# Shaping a minibinder for a bacterial COQ10 START domain protein

The target is a bacterial coenzyme Q-binding protein with a COQ10 START domain. Its site combines a helix, neighbouring strands and loops rich in nonpolar side chains.

Target sequence: MSKVSISKTIDIPAKHFYAVVCDFEKYPEFISEITSAKTVSKKKEQVSFTLNLMKTFHYTLQFRTLENREVSWEMVESNLFKKNSGCWTLEPQNGKTKVTYTLDVEFGFFAPSMIVNAMVKKDMPRVVDRFETRSQALSKVK

Starting binder, 63 residues: SNSKKAVQILFALLFIYDEVKKKLNKAIKEGKDSDIIKKLEKKAKILEKIMMKIIKSADFSLL

Here is the predicted structure of the unmutated complex.
């Protein structure tokens, strides 16, 4: 499967969205499929995520950040994915943010490419929406 | 929620598909009867159709 991207302009400042994306250990609070997110190396910015579906799956991602502009990752290890890399790119636009979300995912088991492609294409806008909704909720509390 | 159930069902089907593909590949390598191979191919195609229907009708998030 090749790299897939979507873009959306959201009414949230880049620094606020960036802060939500980088608060990895809070992901279980708003991404119901993720049951645990634990920093396993703060120095290297490595985070292990747990998915509790029909059985327990995990993946550890190595993150790289450019403050308020970019959050990217590569996979360290997983019992689900063969490949999991991606990037959030944040471009400030008059108090709003153009968000670009890029994802490159392959499973470590046989999966039809048509099904994987359909899953990823359906998933990506929903991921963006979940992070947007979270960012809005946290801004209203302030 | 229906989203979490749809994702769980979809992954269960993906693992069944994986098992079917492993059996199919082994049967081809071992030169098994064409009836066995055709049954496995048919099962794989049925799983693909069911999975596509779930993706189209369900509200879910993978990541």
């Amino acid at each position: 499967m090749s790299k897939v991207s979507i873009s959306k302009t959201i009414d949230i400042p880049a620094k606020h969205f960036y802060a939500v994306v980088c608060d990895f250990e809070k992901y279980p609070e708003f991404i119901s499929e993720i049951t645990s997110a634990k920093t396993v190396s703060k120095k290297k910015e490595q985070v292990s995520f747990t998915l509790n579906l029909m059985k327990t799956f995990h993946y550890t991602l190595q993150f790289r950040t450019l403050e308020n502009r970019e959050v990217s990752w590569e996979m360290v290890e997983s019992n689900l994915f063969k490949k999991n890399s991606g990037c959030w790119t944040l471009e400030p636009q008059n108090g709003k943010t153009k968000v670009t979300y890029t994802l490159d995912v392959e499973f470590g088991f046989f999966a039809p490419s048509m099904i994987v492609n359909a899953m990823v294409k359906k998933d990506m806008p929903r991921v963006v929406d979940r992070f947007e909704t979270r960012s809005q909720a946290l801004s209203k509390v302030k | 929620s229906n989203s979490k159930k749809a994702v769980q069902i979809l992954f269960a089907l993906l693992f069944i598909y994986d098992e079917v593909k492993k059996k199919l590949n082994k049967a081809i390598k071992e030169g098994k009867d064409s009836d066995i191979i055709k049954k496995l191919e048919k099962k794989a195609k049925i799983l693909e159709k069911i999975m596509m229907k779930i993706i189209k009708s369900a509200d879910f998030s993978l990541l």

The binder's first helix lies against target Leu53, Met54 and the loop around Phe109. Its second helix follows the target helix around Met119, and its tail reaches target Asp123. The starting binder is the first lead.

All structures and binding effects here come from prediction, not laboratory testing.

## F11I and K22Y

What consequence do F11I and K22Y have for binding?

Prediction: Binding becomes weaker. In the first helix, Ile11 trades target Leu53 and Met119 for Met54 and Phe57, while Tyr22 loses the contact lysine had with target Phe110. Either could be responsible.

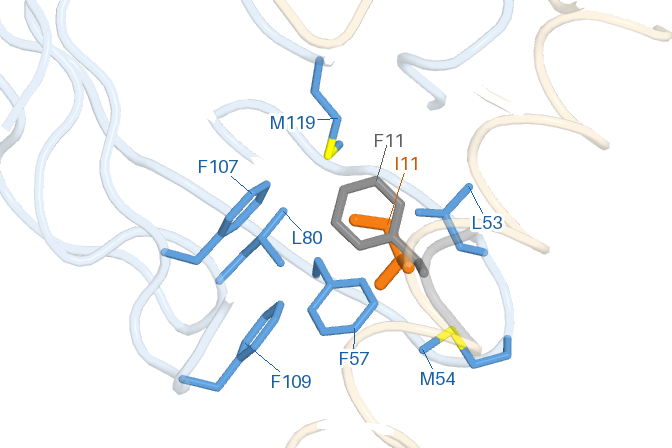
F11I near target Leu53, Phe107 and Met119, with the old side chain gray, the new orange and target residues blue. Each close-up shows one of several predicted models, with close polar atoms joined by dashes; the text counts only contacts that most of the models share.

## F11L and L62A

Do F11L and L62A make a stronger binder, a weaker one, or no difference?

Prediction: A weaker binder. Leu11 keeps target Leu53 and Phe107 but misses Met119. In the tail, Ala62 gives up target Met119 and Asp123, so both smaller side chains retreat from the same methionine.

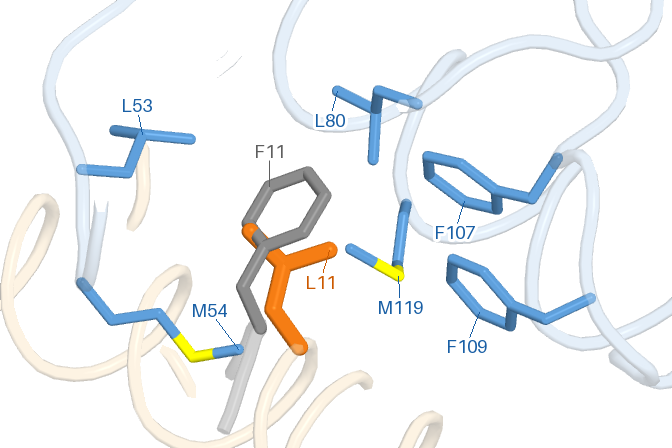
F11L near target Leu53, Met54 and Phe107.

## E48G and K56R

Does binding drop with E48G and K56R?

Prediction: No, it holds about steady. In the second helix, Gly48 loses target Pro112, and Arg56 only grazes target Lys122, where there was a backbone hydrogen bond. Both contacts appear dispensable.

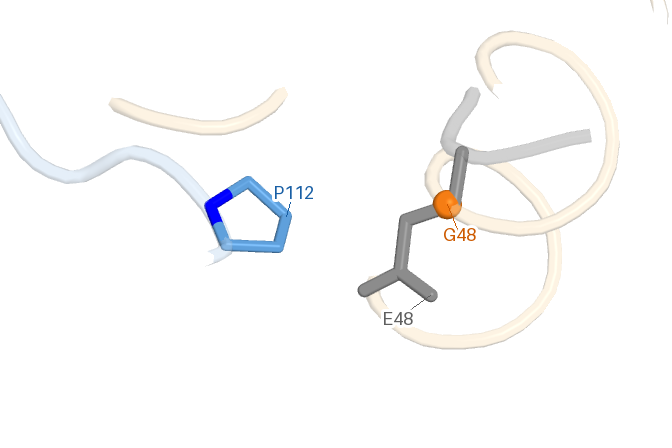
E48G beside target Pro112.

## I55V, F60G and L62I

How do I55V, F60G and L62I affect the bound state?

Prediction: It is essentially unaltered. Val55, in the second helix, still covers target Ala118 and Met119. Gly60 sheds the ring that met target Met119 and Lys122, but Ile62 retains Met119 and a backbone bond to Asp123, perhaps enough to hold the tail.

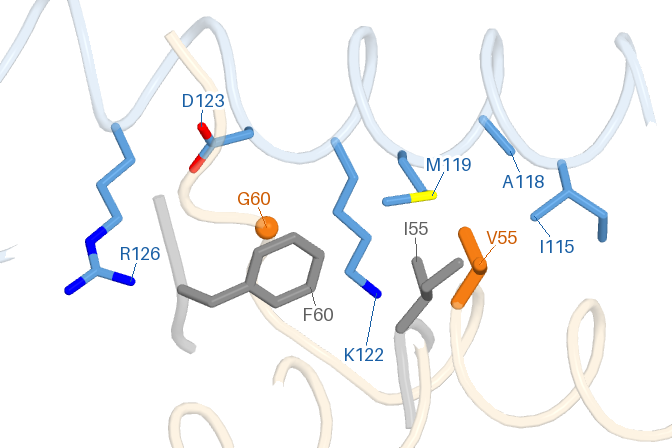
I55V and F60G near target Ala118, Met119 and Lys122.

## F15V, D18T and L62K

Where does the design with F15V, D18T and L62K land relative to the current lead?

Prediction: Far below it. In the first helix, Val15 loses the hold phenylalanine had on target Met54, Phe57 and Phe109, although Thr18 preserves the hydrogen bond to target Phe110's backbone. Charged Lys62 finds no stable partner. Losing nonpolar packing in two places probably hurts.

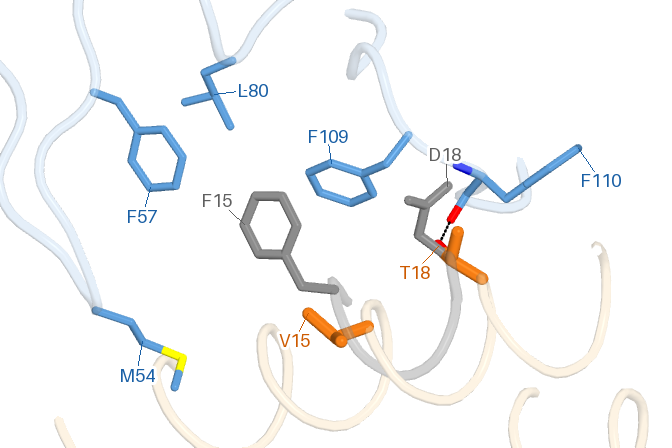
D18T and F15V near target Met54, Phe57, Phe109 and Phe110.

## L10I, L14F and A58G

What is the net effect of L10I, L14F and A58G?

Prediction: A net loss in binding. Phe14 reaches more of the target, adding Ala111 and Ile115, but binder Ile10 and Phe11 slip from target Met119. Gly58 keeps its backbone bond. The larger ring may displace its neighbours in the first helix.

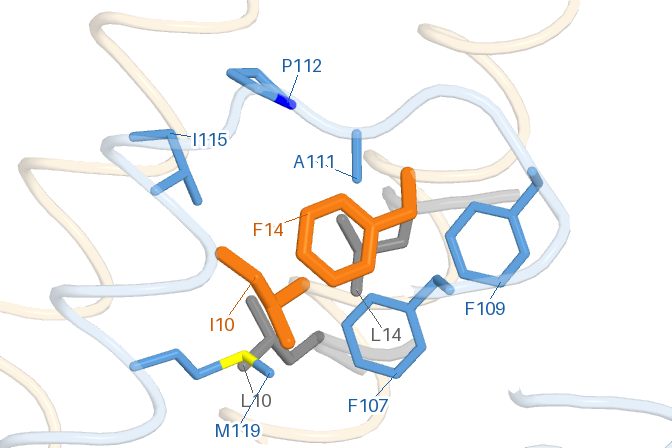
L14F and L10I near target Phe109, Ile115 and Met119.

## Q8G and F15Y

What do Q8G and F15Y do to binding?

Prediction: Binding becomes much weaker. Gly8 loses target Leu53, and Tyr15 merely brushes target Met54, leaving Phe57 and Phe109. A hydroxyl may be costly to bury in this oily patch, and glycine can also loosen a helix.

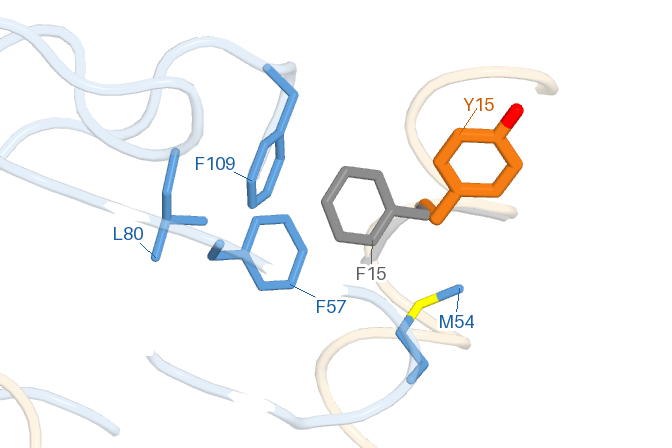
F15Y near target Met54, Phe57 and Phe109.

## M51S, I55V and A58Y

Which bin suits M51S, I55V and A58Y: stronger, weaker or unchanged?

Prediction: Roughly unchanged. Ser51 keeps target Ile115 but loses Pro112, and Val55 still covers target Ala118 and Met119. Tyr58, in the tail, makes the same backbone bond to target Lys122 as alanine. The second helix seems to tolerate trimming.

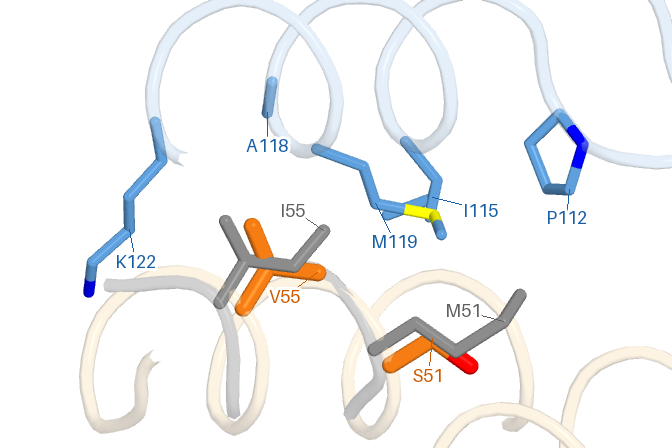
I55V and M51S near target Pro112, Ile115 and Met119.

## L14V and I55F

Does binding fall with L14V and I55F?

Prediction: Yes, sharply. Val14 no longer reaches target Met119, and Phe55 loses target Ile115. Binder Met52 also leaves target Ala118. Since valine is tolerated at 55, the ring may crowd the target helix, though the shortened residue 14 could contribute.

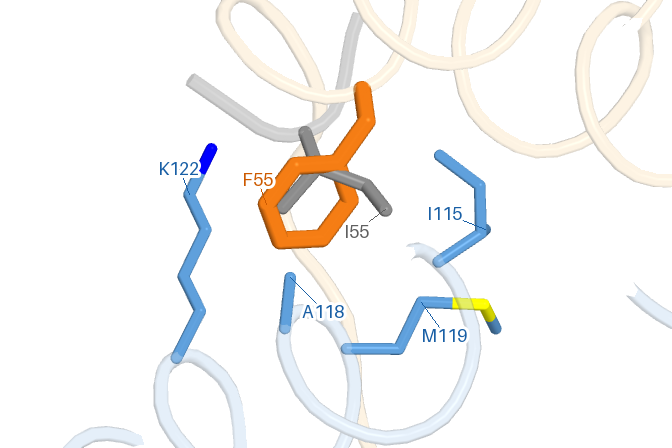
I55F against target Ile115, Ala118, Met119 and Lys122.

## Y17L, M51K and A58W

How would you characterise the impact of Y17L, M51K and A58W on the bound state?

Prediction: It is greatly destabilised, with no reliable placement of the binder. Previously, binder Tyr17 and Met51 both rested on target Pro112. Removing a ring and adding a charge there might disrupt packing, but the new contacts are unknown.

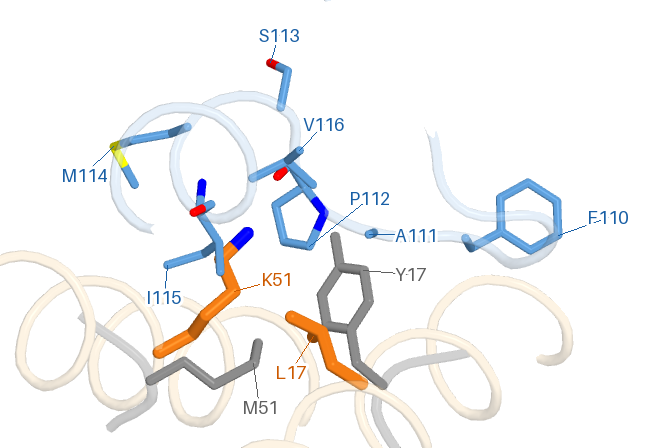
Y17L and M51K, overlaid on the earlier pose, near target Phe110, Pro112 and Ile115.

## A58Y and L63F

Where do A58Y and L63F place the design against the current lead?

Prediction: Above it, so both substitutions carry forward. Tyr58 keeps the backbone bond to target Lys122. Terminal Phe63 meets target Phe81, as leucine did, but loses a backbone bond to Asp123. A58Y appeared earlier in a neutral design, hinting that the ring at 63 helps, though the contacts do not settle why.

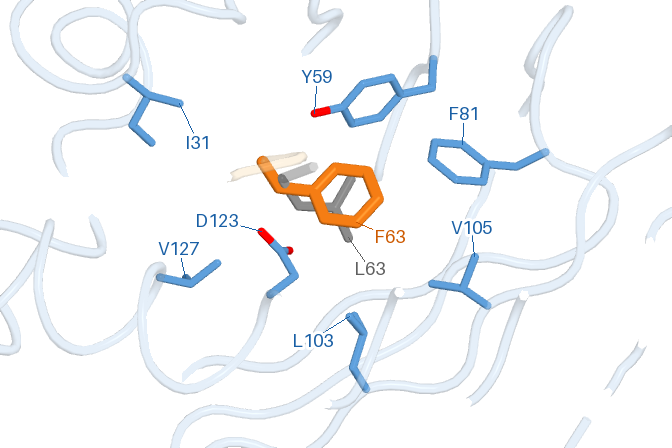
L63F near target Phe81, Leu103 and Val105.

## I55V and D59E

What is the net effect of adding I55V and D59E?

Prediction: Little or none. Val55 again keeps target Ala118 and Met119. Glu59 in the tail retains the salt bridge to target Arg126 but drops the one to Lys122, which appears expendable.

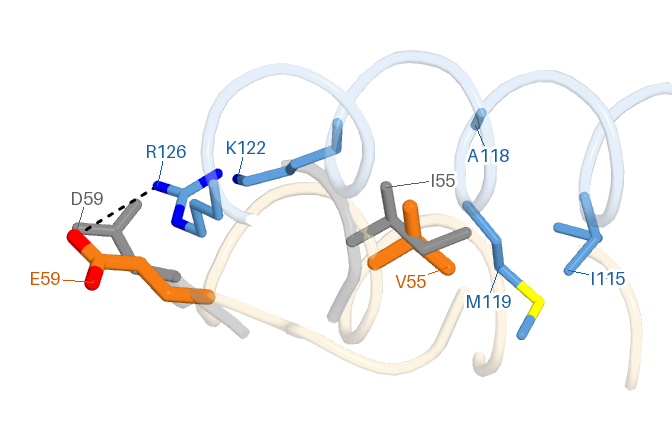
I55V and D59E near target Met119, Lys122 and Arg126.

## F15Y, K56H and D59E

What follows for binding from F15Y, K56H and D59E?

Prediction: Binding becomes much weaker. Tyr15 touches target Met54, Lys55 and Phe57 but again loses Phe109. His56 makes a backbone bond to target Lys122, and Glu59 still pairs with target Arg126. With D59E tolerated before, suspicion falls mainly on the tyrosine.

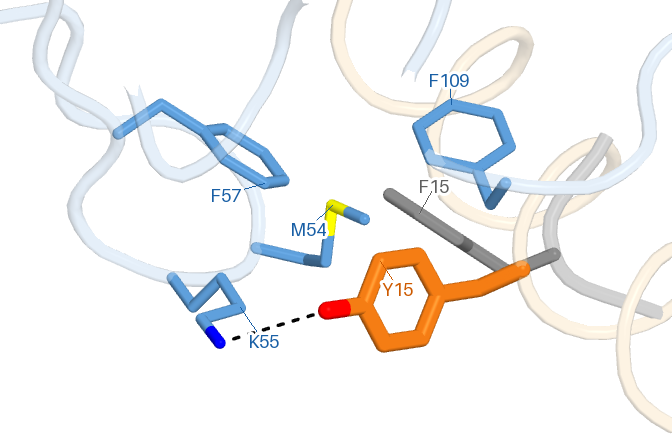
F15Y near target Met54, Lys55, Phe57 and Phe109.

## N25I and I55V

Do N25I and I55V sort as stronger, weaker or no change?

Prediction: No appreciable change. Ile25, late in the first helix, settles against target Phe110, which asparagine only skimmed. Val55 gives up target Ile115. Extra packing at this edge seems to add little.

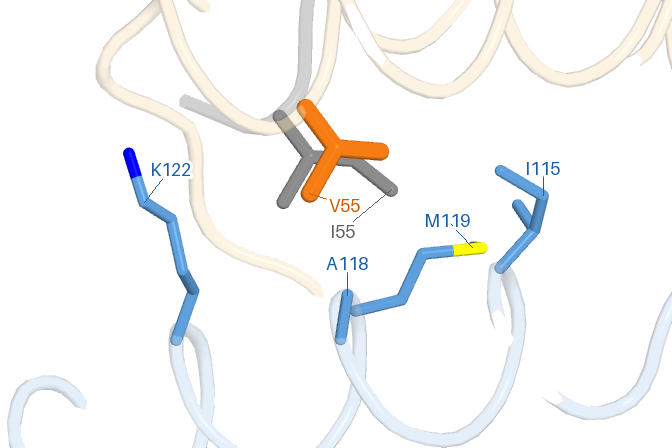
I55V near target Ile115, Ala118 and Met119.

## K4Q and K22R

Does binding drop with K4Q and K22R?

Prediction: No, it stays about level. Binder position 4 hardly meets the target either way. Arg22 lies against target Phe110 as lysine did, plausibly because both offer a long, positively charged side chain.

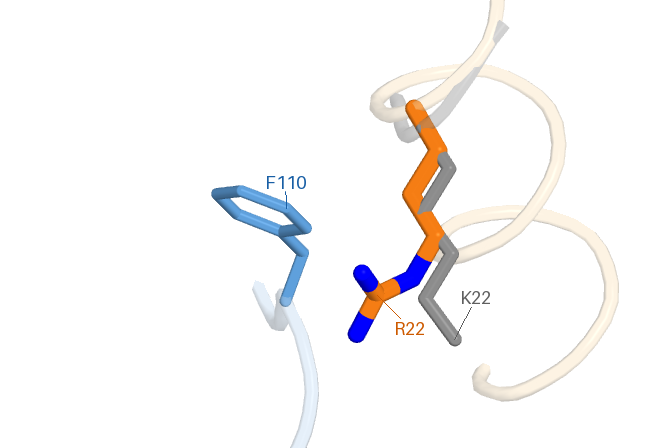
K22R beside target Phe110.

## Q8N, F60G and S61V

What happens to the bound state with Q8N, F60G and S61V?

Prediction: It is stabilised, and this design becomes the current lead. Asn8 nestles against target Leu53 and Met54, hydrogen bonding to the latter's backbone. Gly60 surrenders its packing, while Val61 engages target Glu33, Arg126, Val127 and Arg130, which serine touched weakly at most. Binder Tyr58 now meets target Met119 and hydrogen bonds to Asp123. Flexible glycine may let the tail reseat, but no substitution can be credited alone.

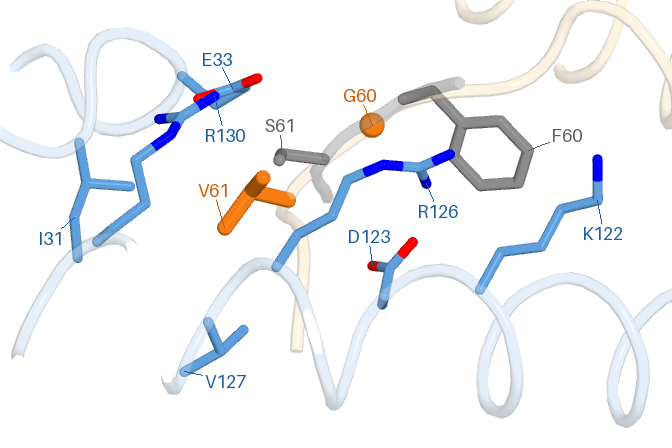
S61V and F60G near target Glu33, Arg126, Val127 and Arg130.

## A12I, D59W and F63Y

Where does the design with A12I, D59W and F63Y land?

Prediction: Far below the current lead. Ile12 keeps target Met54, and Trp59 shifts from target Arg126 to Lys122. In the lead, Phe63 fills a pocket lined by target Phe81, Leu103, Val105, Phe107, Met119 and Val120, whereas Tyr63 has no lasting contact. That nonpolar lining probably disfavours the hydroxyl.

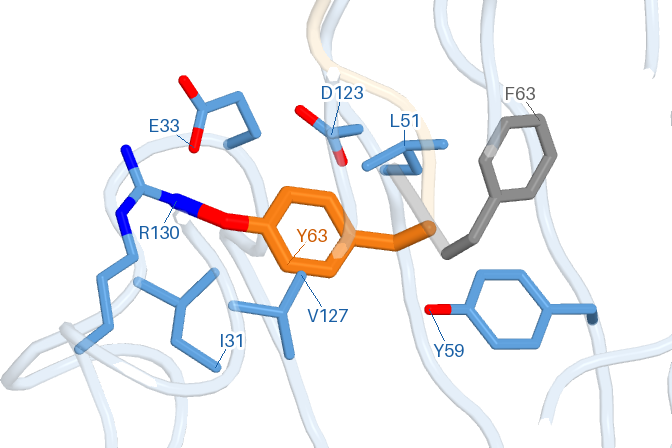
F63Y near target Ile31, Tyr59, Asp123 and Val127.

## F11L and F63L

What is the net effect of F11L and F63L?

Prediction: Essentially none. Leu63 occupies most of the same pocket, so an aromatic ring seems optional in this tail. Leu11 touches only target Met54 and Phe57, suggesting that L62A may have mattered more in the earlier F11L design.

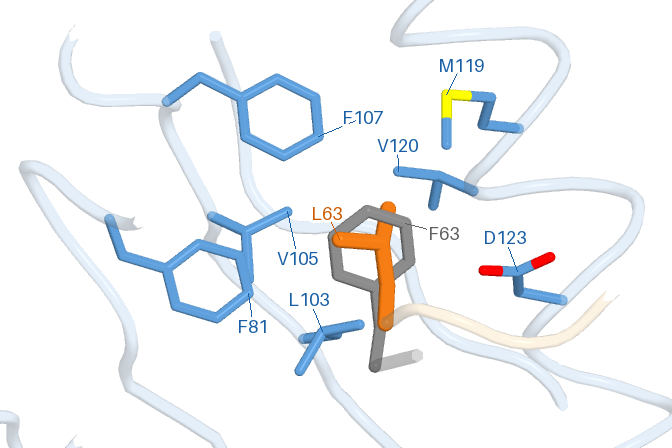
F63L among target Phe81, Val105, Phe107 and Val120.

## F11I and F63Y

What consequence do F11I and F63Y have for binding?

Prediction: Binding becomes much weaker. Ile11 touches the same target residues as the tolerated leucine, while Tyr63 again sits outside the pocket and binder Tyr58 loses target Met119. This points toward the hydroxyl without clearing isoleucine.

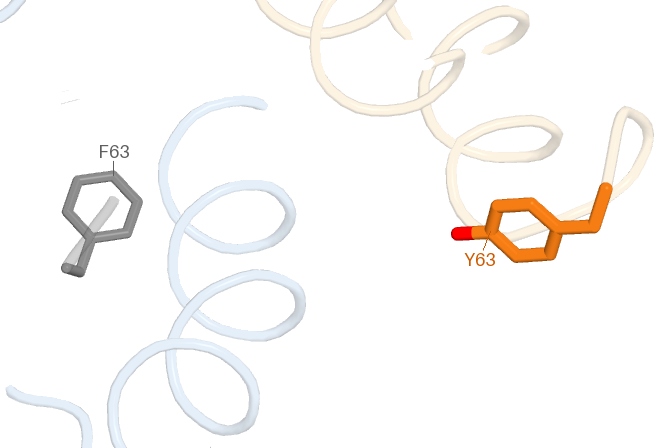
F63Y, with the earlier binder overlaid on the new pose and no target residues drawn.

## What this target wants

The best design carries Q8N, A58Y, F60G, S61V and L63F. It is predicted to bind better than the start, with a confidently modelled interface.

Final binder: SNSKKAVNILFALLFIYDEVKKKLNKAIKEGKDSDIIKKLEKKAKILEKIMMKIIKSYDGVLF

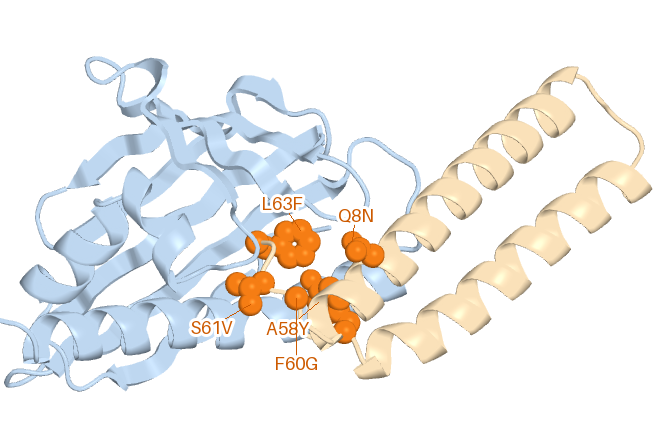
The final complex, target pale blue and binder pale orange, with substituted side chains as orange spheres.

The predictions favor nonpolar anchors in two regions. In the binder's first helix, keep Phe15 against target Met54, Phe57 and Phe109, supported by Leu10, Leu14, Tyr17 and phenylalanine or possibly leucine at 11. In the tail, put phenylalanine or leucine at 63 to fill the pocket by target Phe81, and leucine or isoleucine at 62. Tyr58, Gly60 and Val61 are favored together with Asn8.

Between these regions, binder position 55 suits isoleucine or valine against target Ala118 and Met119. Positions 4, 25, 48 and 56 appear more forgiving.

The predictions argue most consistently against tyrosine at binder positions 15 and 63. Shrinking 15, placing a ring at 14 or 55, and putting alanine or lysine at 62 also look risky, although each was tried only alongside other substitutions.